# Tuning an antibody Fv against a RelE/ParE toxin

The target is a type II toxin-antitoxin system RelE/ParE family toxin from Streptomyces.

Target sequence: MTMRIAYTPAADAELRGLTPERRKEFDRDMAVLARAPYGCGSSPVRGERDRRDATVANIAFITYLVSEAVLTVTVVKAVRLP

Starting Fv, with heavy (HC) and light (LC) chains each numbered sequentially: VH: QVQLQESGPGLVAPSQSLSITCTVSGFSLTRYIVNWVRQPPGKGLEWLGMIRSDGDTGYNSALKSRLSISKDNSKSQVFLKMNSLHTDDTARYYCARRSTRGMGYWGQGTTLTVSS VL: DIVLTQSPASLSASVGETVTITCRASGNIDGGLAWYQQKQGKSPQLLVYSAEFLADGVPSRFSGSGSGTQYSLKINSLQPEDFGSYYCQHSDDDTRTFGGGTKLEIK

Structure prediction before any mutation:
Amino acid sequence: MTMRIAYTPAADAELRGLTPERRKEFDRDMAVLARAPYGCGSSPVRGERDRRDATVANIAFITYLVSEAVLTVTVVKAVRLP
Amino acid sequence: QVQLQESGPGLVAPSQSLSITCTVSGFSLTRYIVNWVRQPPGKGLEWLGMIRSDGDTGYNSALKSRLSISKDNSKSQVFLKMNSLHTDDTARYYCARRSTRGMGYWGQGTTLTVSS
Amino acid sequence: DIVLTQSPASLSASVGETVTITCRASGNIDGGLAWYQQKQGKSPQLLVYSAEFLADGVPSRFSGSGSGTQYSLKINSLQPEDFGSYYCQHSDDDTRTFGGGTKLEIK
Repeated sequence: MTMRIAYTPAADAELRGLTPERRKEFDRDMAVLARAPYGCGSSPVRGERDRRDATVANIAFITYLVSEAVLTVTVVKAVRLP
Repeated sequence: QVQLQESGPGLVAPSQSLSITCTVSGFSLTRYIVNWVRQPPGKGLEWLGMIRSDGDTGYNSALKSRLSISKDNSKSQVFLKMNSLHTDDTARYYCARRSTRGMGYWGQGTTLTVSS
Repeated sequence: DIVLTQSPASLSASVGETVTITCRASGNIDGGLAWYQQKQGKSPQLLVYSAEFLADGVPSRFSGSGSGTQYSLKINSLQPEDFGSYYCQHSDDDTRTFGGGTKLEIK
């Protein structure tokens, strides 16, 4: 099951700080995450199954929401890693 | 580069407590999940628990009553404590860093022997 | 909790052969499965994440596949360095579970 990926304006703003090369790698791993959004690299936030934290490709720490009803992963927070 | 290293007591008597430290370098504990995994001699891998970037923890349900994981972000250390040890707790104990790709970086592990 | 059942528990094969190891989940895990290799006396190493993607540095003779409850790791043209133990793993909110392992031995 593959979900669409959406970014809030705040997450977009942070991710614009990535170089083109690192953004390409981040996008590739986000596509992998969207295939298994509850998968091995993420964990729930405060016991909420559909609100998750993950470190993506050693590039950014993100918080995202999973909606099975509309098949969408929404990145609501991103922090670039050094 | 990214490194994890476990250190612990080596030998402990039954009914006592275990304390193992995972010292990390090359990454921040505020951005990554660290897992604890053990392996009894000649047996498979058993997940023990994890500590998330924000400090929240999760534990193997079968061991939950005896486990405690904590960390000190400023010292780059993660701590595993296990109470009421049995001989069955004899194993090699690993810490590992997790990302969306799984546990990509592991320590070398430290052996705990629980024996009289 | 999800239980992962690996088969076979052990397997003997010769260099150059192709082998397949399977991992069956007790419930749908939607591709949330990783494969780890452990050589004798060493720490585990990540091979495959999210069912089908190779970790960095893993040779292309390894491949993962599967969906739902059924997953496989295939090793084409076995090399001497491929012998060891293989574990599948899944995680969710409550537990993170390893399969029982498959020991791959030289014939």

Every structure and binding outcome described here is a computational prediction, not a measurement.

## 1. HC I33Q and LC F53Y

Imagine a mutant that differs from the template (the best design so far) only by HC I33Q and LC F53Y. How would its predicted affinity compare?

Result: Higher, and it becomes the template. In CDR-H1, I33 grazes target S43, whereas Q33 grazes G41 and S42. In CDR-L2, the ring moves from target V32 and R35 to R28 and V32. The pose shifts, and HC T100 gains hydrogen bonds to target D29 and the A57 backbone. Neither mutation can be credited alone.

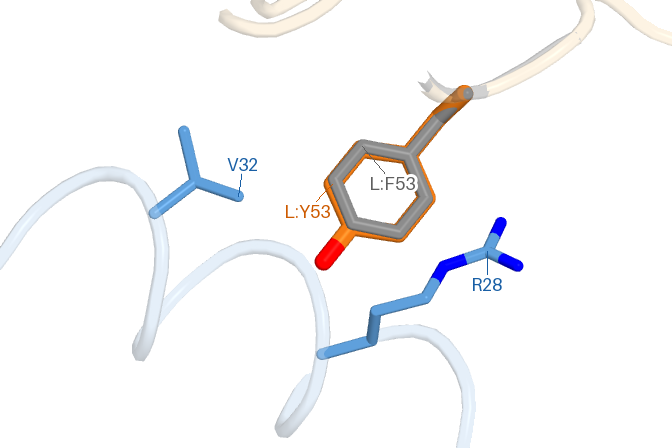
LC F53Y by target R28 and V32 (blue), with the old side chain (gray) overlaid on the pose of the new one (orange). In every panel, a dashed line is a polar contact in that particular model; the text goes by what most predictions agree on, which may be fewer bonds.

## 2. HC S99Y

Is HC S99Y predicted to be harmful or helpful?

Result: Very harmful, apparently. This CDR-H3 serine rests against target T55 and hydrogen-bonds to N58. The mutant cannot be placed reliably, perhaps because a tyrosine ring is too large for that space.

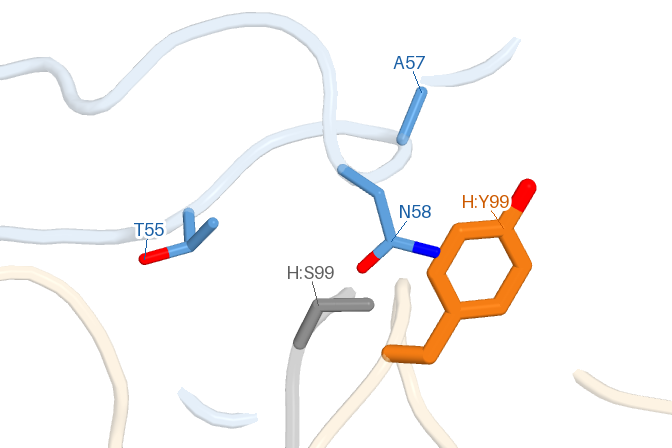
HC S99Y overlaid on the earlier pose, with target T55, A57 and N58.

## 3. HC Y32F

Is the computed effect of HC Y32F on affinity enhancing, neutral or detrimental?

Result: Strongly enhancing, and the mutation is kept. Both CDR-H1 rings lie against target T55 and L81. The hydroxyl makes no hydrogen bond to the target in the template, so removing it may spare the cost of burying a polar group. Elsewhere, LC E52 and Y53 gain polar contacts with target R35.

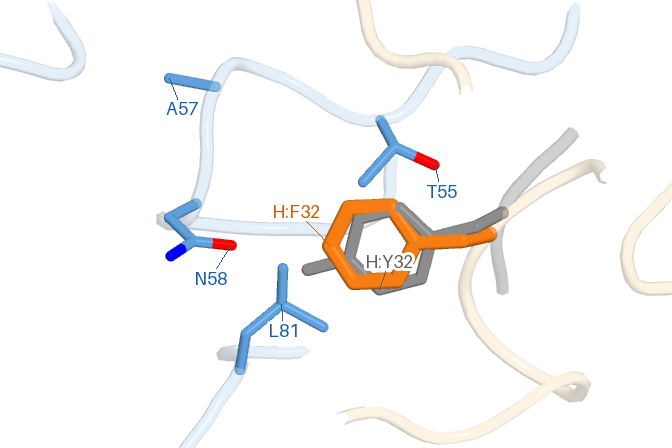
HC Y32F with target T55, A57, N58 and L81.

## 4. HC S53V

Weaker or stronger in the model: the binder with HC S53V?

Result: Neither, so the template stands. Serine and valine both meet target F61 from CDR-H2, and the extra hydrophobic surface brings no evident benefit.

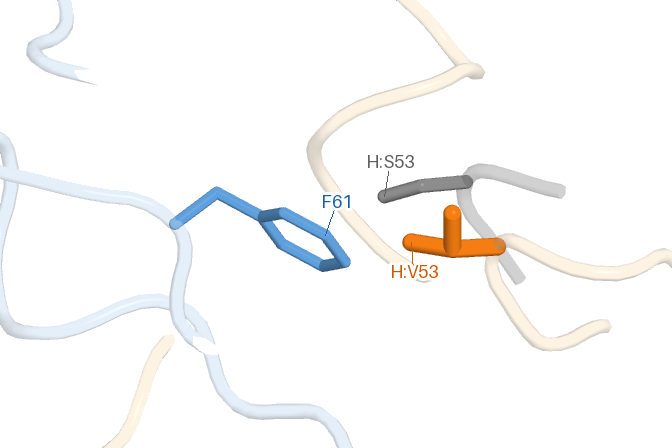
HC S53V with target F61.

## 5. HC R101E and LC D93S

Claim: the mutant with HC R101E and LC D93S is predicted to bind better than the template. Agree or disagree?

Result: Disagree; it is expected to bind far worse. In CDR-H3, R101 forms salt bridges with target E25 and D29, while D93 in CDR-L3 skims target S42 to P44. The mutant has no dependable pose. Glutamate would plausibly repel the acidic pair, but the LC mutation may also contribute.

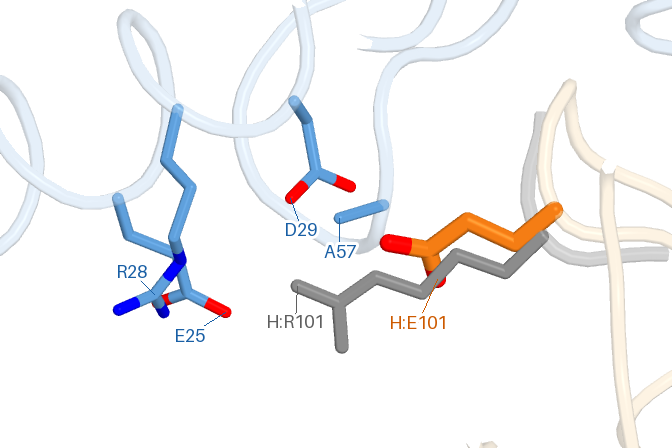
HC R101E overlaid on the earlier pose, with target E25, R28, D29 and A57.

## 6. HC D54E and HC D56H

Any predicted binding penalty from HC D54E with HC D56H?

Result: None, and no bonus either, so neither is kept. In CDR-H2, E54 leaves a negative charge near target D53, just as D54 does. D56 only brushes target R46, and H56 finds no lasting partner, so little changes.

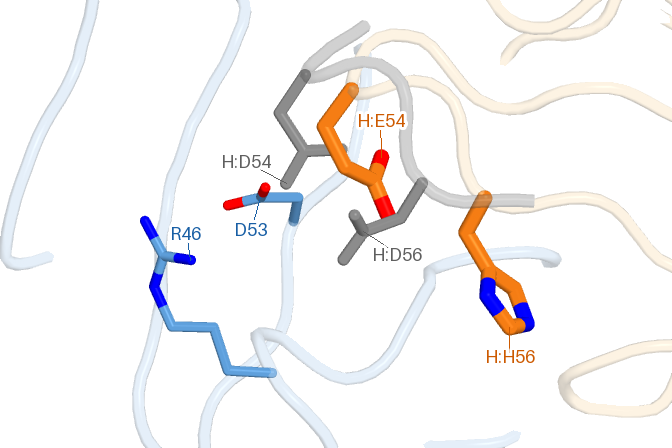
HC D54E and D56H with target R46 and D53.

## 7. HC F32N and LC D93L

Suppose the template acquires HC F32N and LC D93L. How would its modelled affinity compare?

Result: Much lower. Asparagine hardly reaches target T55 and L81, which the phenyl ring covers. LC L93 trades faint contact with target S42 to P44 for equally faint contact with Y38, P44 and R52. Lost ring packing and lost charge are both plausible causes.

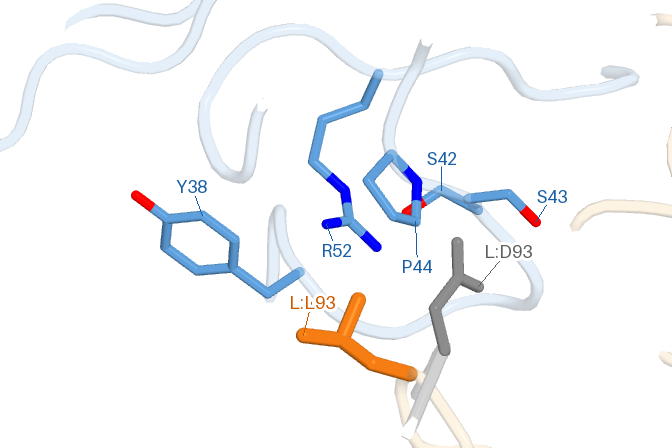
LC D93L with target Y38, S42, S43, P44 and R52.

## 8. HC M50I and LC G32R

Are HC M50I and LC G32R together predicted to harm or help?

Result: They appear to do considerable harm. In CDR-H2, isoleucine loses methionine's light touch on target S43. In CDR-L1, G32 grazes target G39, while R32 grazes A36. HC R52 also loses its hydrogen bond to the target P44 backbone. These small changes do not clearly explain so large a drop.

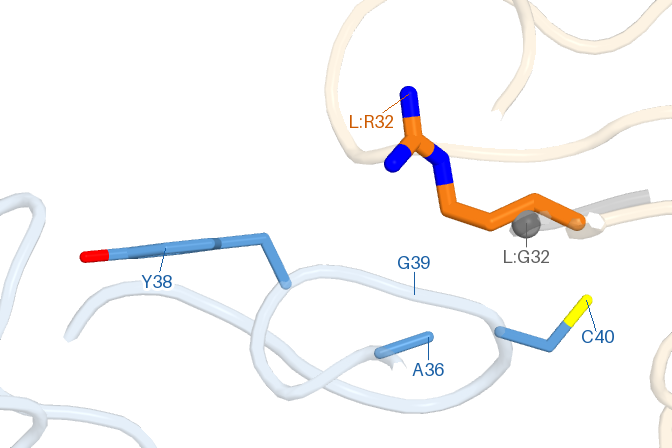
LC G32R with target A36, Y38, G39 and C40.

## 9. LC D30S and LC Y49F

How would you classify the predicted effect of LC D30S with LC Y49F: enhancing, neutral or detrimental?

Result: Detrimental. In CDR-L1, serine gives up aspartate's marginal contact with target R35 and A36. Framework Y49 brushes target D29, and F49 brushes R28 and D29. Either the lost charge or the lost hydroxyl could matter near these charged residues.

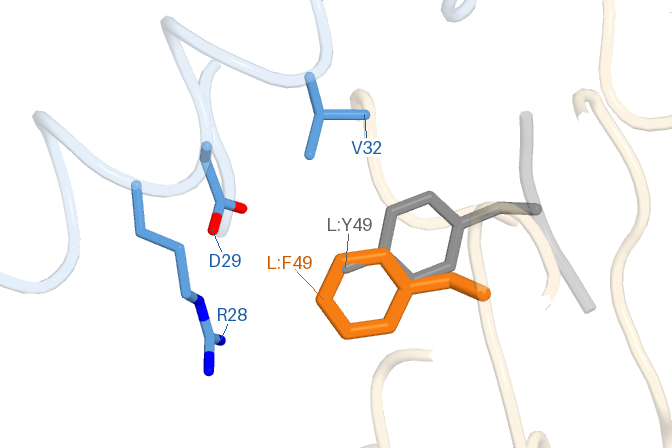
LC Y49F with target R28, D29 and V32.

## 10. LC Y49I

Is the binder with LC Y49I expected to be weaker or stronger?

Result: Much weaker. Isoleucine loses tyrosine's slight contact with target D29, and new hydrogen bonds from HC S99 and T100 do not compensate. The contacts explain little, though the tyrosine may help support the neighboring loops.

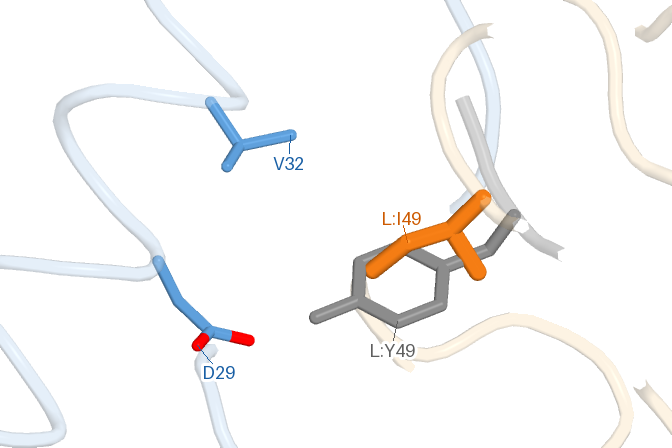
LC Y49I with target D29 and V32.

## 11. HC S99G and LC E52F

Claim: HC S99G with LC E52F improves predicted binding. Agree or disagree?

Result: Disagree; modelled binding is worse. HC S99 nestles against target T55 and A57, whereas glycine only skims C40 and T55. In CDR-L2, phenylalanine forfeits the salt bridge to target R35 and gains no stable contact. Either loss could be responsible.

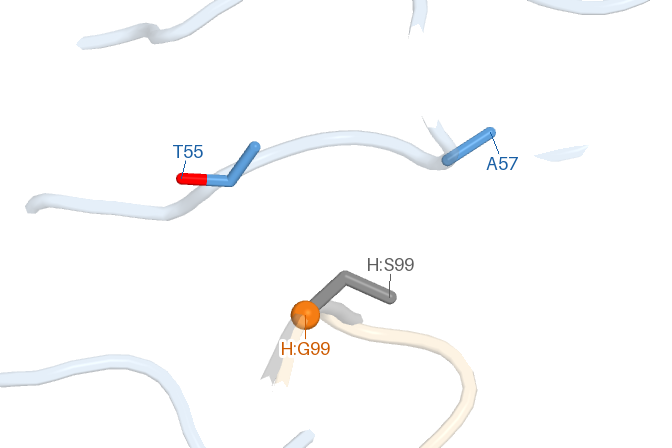
HC S99G with target T55 and A57.

## 12. LC D93V

Does LC D93V carry a computed binding penalty?

Result: Yes, a large one. Aspartate lightly touches target S42 to P44, and valine lightly touches Y38 and R52, which hardly explains the loss. However, D93 forms a salt bridge with target R52 in the starting design. A need for negative charge here would also fit the serine and leucine mutants.

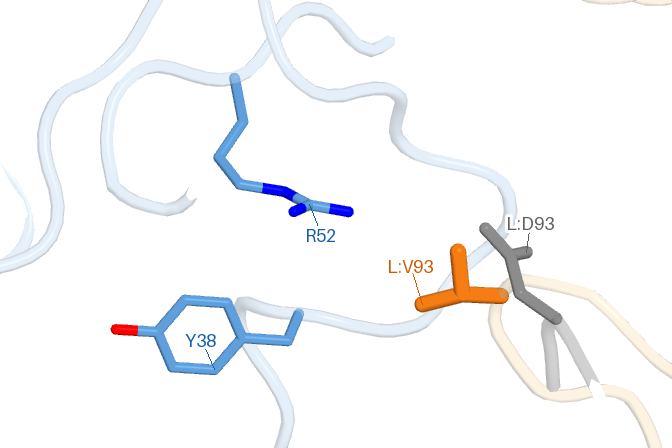
LC D93V with target Y38 and R52, the old binder overlaid on the new pose.

## 13. HC R52N

Imagine a mutant differing from the template only by HC R52N. How would its predicted affinity compare?

Result: Higher, making it the new template. The CDR-H2 arginine leans on target S43 and hydrogen-bonds to the P44 backbone. Asparagine instead hydrogen-bonds to S43. A short, neutral amide may better suit this stretch, which lies near target R46.

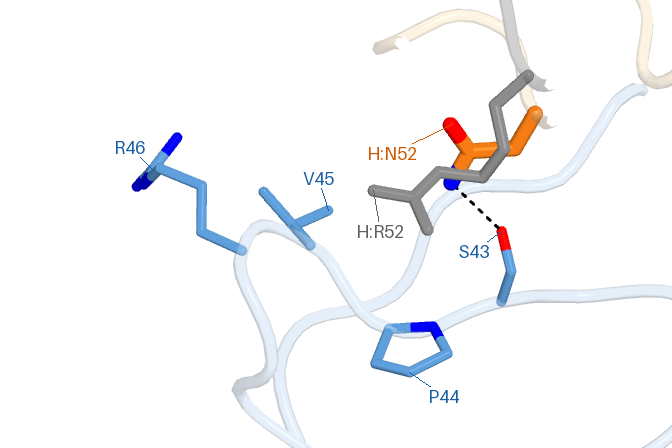
HC R52N with target S43, P44, V45 and R46.

## 14. HC F32Y and HC M103K

In the model, is HC F32Y with HC M103K harmful or helpful?

Result: Very harmful, it seems. Y32 still meets target T55 and L81, but restores the hydroxyl whose removal helped earlier. In CDR-H3, M103 has no regular target partner, and K103 just reaches N58. The hydroxyl is a likely contributor, although the lysine's share is unknown.

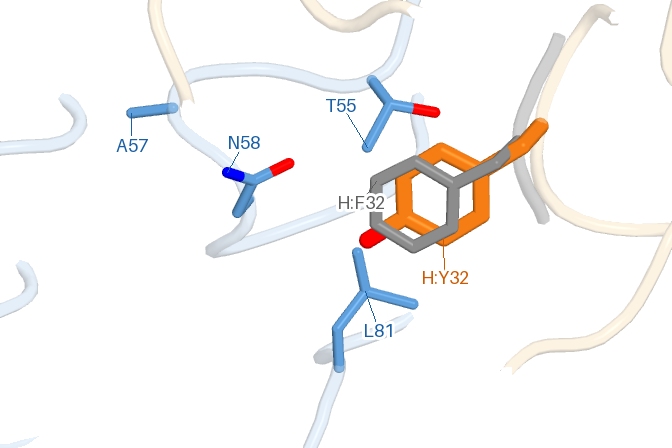
HC F32Y with target T55, A57, N58 and L81.

## 15. HC D56Y and HC R98Y

Enhancing, neutral or detrimental: what is the predicted effect of HC D56Y with HC R98Y?

Result: Enhancing, and both enter the template. HC position 56 exchanges a hydrogen bond to the target R46 backbone for ring contact with P44 and G47. In CDR-H3, Y98 lies against target G41, as arginine does. Flat rings can fit well over proline and glycine, but neither mutation is tested alone.

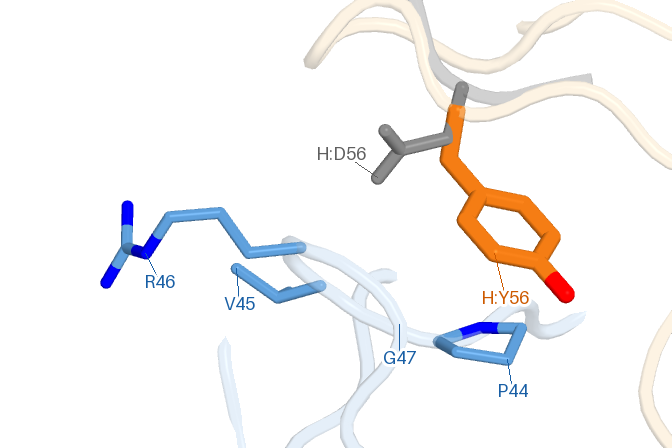
HC D56Y with target P44, V45, R46 and G47.

## 16. LC D30E

Weaker or stronger, by prediction: the binder with LC D30E?

Result: Neither, and D30 stays. Both acids only graze target R35 and A36, so the extra length seems unimportant at this edge.

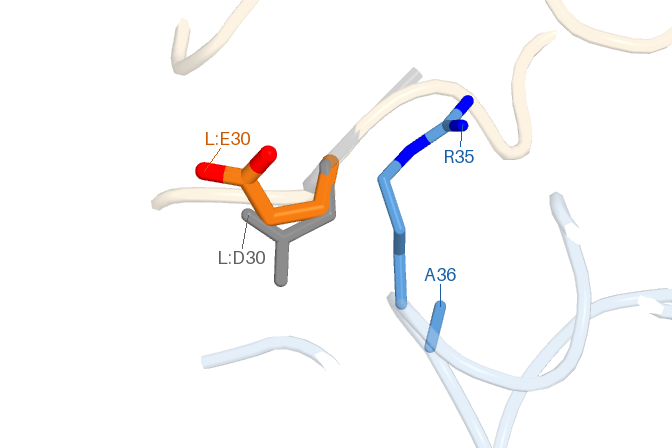
LC D30E with target R35 and A36.

## 17. HC Y98Q and HC R101N

Claim: the mutant with HC Y98Q and HC R101N is a better predicted binder. Agree or disagree?

Result: Disagree; it is about equal, and the template stands. Q98 preserves the contact with target G41. N101 loses the salt bridges to target E25 and D29, but hydrogen-bonds to D29 and keeps contact with A57. Escaping repulsion from target R28 may offset the loss.

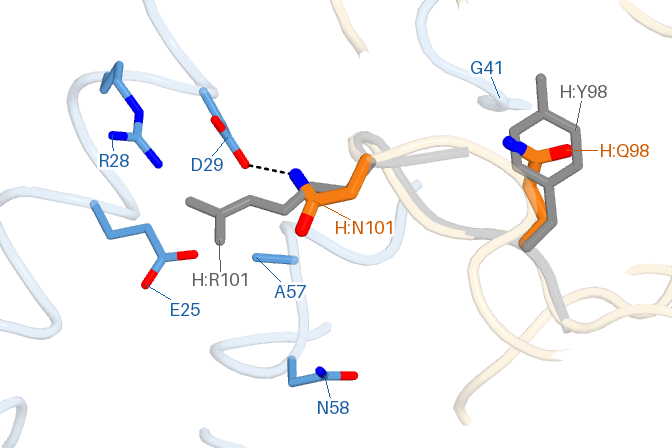
HC R101N and Y98Q with target E25, R28, D29, G41, A57 and N58.

## 18. HC R31F

Any predicted binding penalty from HC R31F?

Result: None, but no gain either, so R31 stays. Both CDR-H1 residues cover target F61, V79 and L81 and hydrogen-bond to T55 through their backbone. Phenylalanine removes a like charge near target K77, yet arginine's long carbon chain apparently serves this patch equally well.

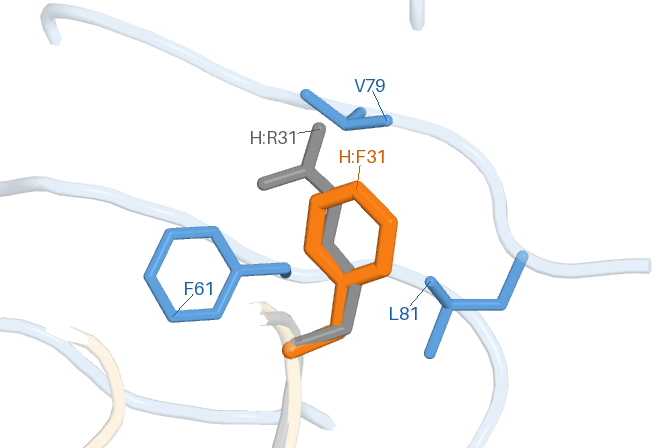
HC R31F with target F61, V79 and L81.

## The best design and what the target wants

The best design is mutant 15, which carries HC Y32F, I33Q, R52N, D56Y and R98Y with LC F53Y. It is predicted to bind far better than the starting Fv, with a confidently modelled interface.

Final sequence: VH: QVQLQESGPGLVAPSQSLSITCTVSGFSLTRFQVNWVRQPPGKGLEWLGMINSDGYTGYNSALKSRLSISKDNSKSQVFLKMNSLHTDDTARYYCARYSTRGMGYWGQGTTLTVSS VL: DIVLTQSPASLSASVGETVTITCRASGNIDGGLAWYQQKQGKSPQLLVYSAEYLADGVPSRFSGSGSGTQYSLKINSLQPEDFGSYYCQHSDDDTRTFGGGTKLEIK

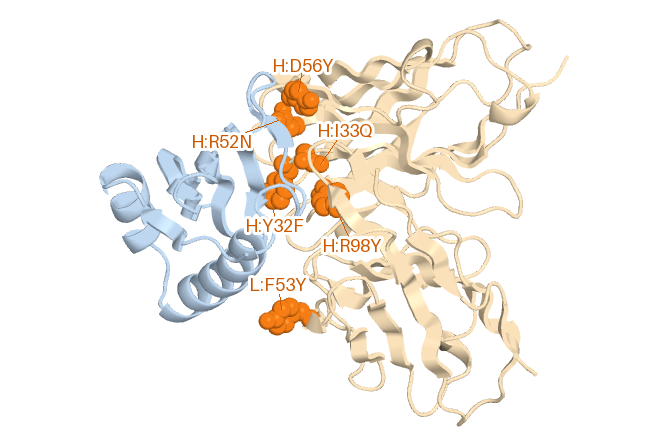
The final complex, with the target pale blue, the binder pale orange and side chains that differ from the start as orange spheres.

On the target surface formed by T55, F61, V79 and L81, the predictions favor phenylalanine over tyrosine at HC 32 and a long or aromatic side chain at HC 31. Beside them, HC S99 and T100 hydrogen-bond along target T55 to N58, and HC 99 appears to need a small side chain. HC 101 faces target E25 and D29, where arginine works and asparagine is tolerated alongside HC Y98Q.

Along target G41 to G47, the predictions favor a short amide at HC 52 and, as a pair, tyrosines at HC 56 and 98. They also favor keeping LC D93, which ends up in a salt bridge with target R52, and LC Y49, which ends up hydrogen-bonded to target R28.

The clearest mutations to avoid are HC S99Y, LC Y49I and LC D93V, each of which sharply lowers predicted affinity alone. An acid at HC 101, asparagine at HC 32 and arginine at LC 32 are also suspect, though each is seen only with a second mutation.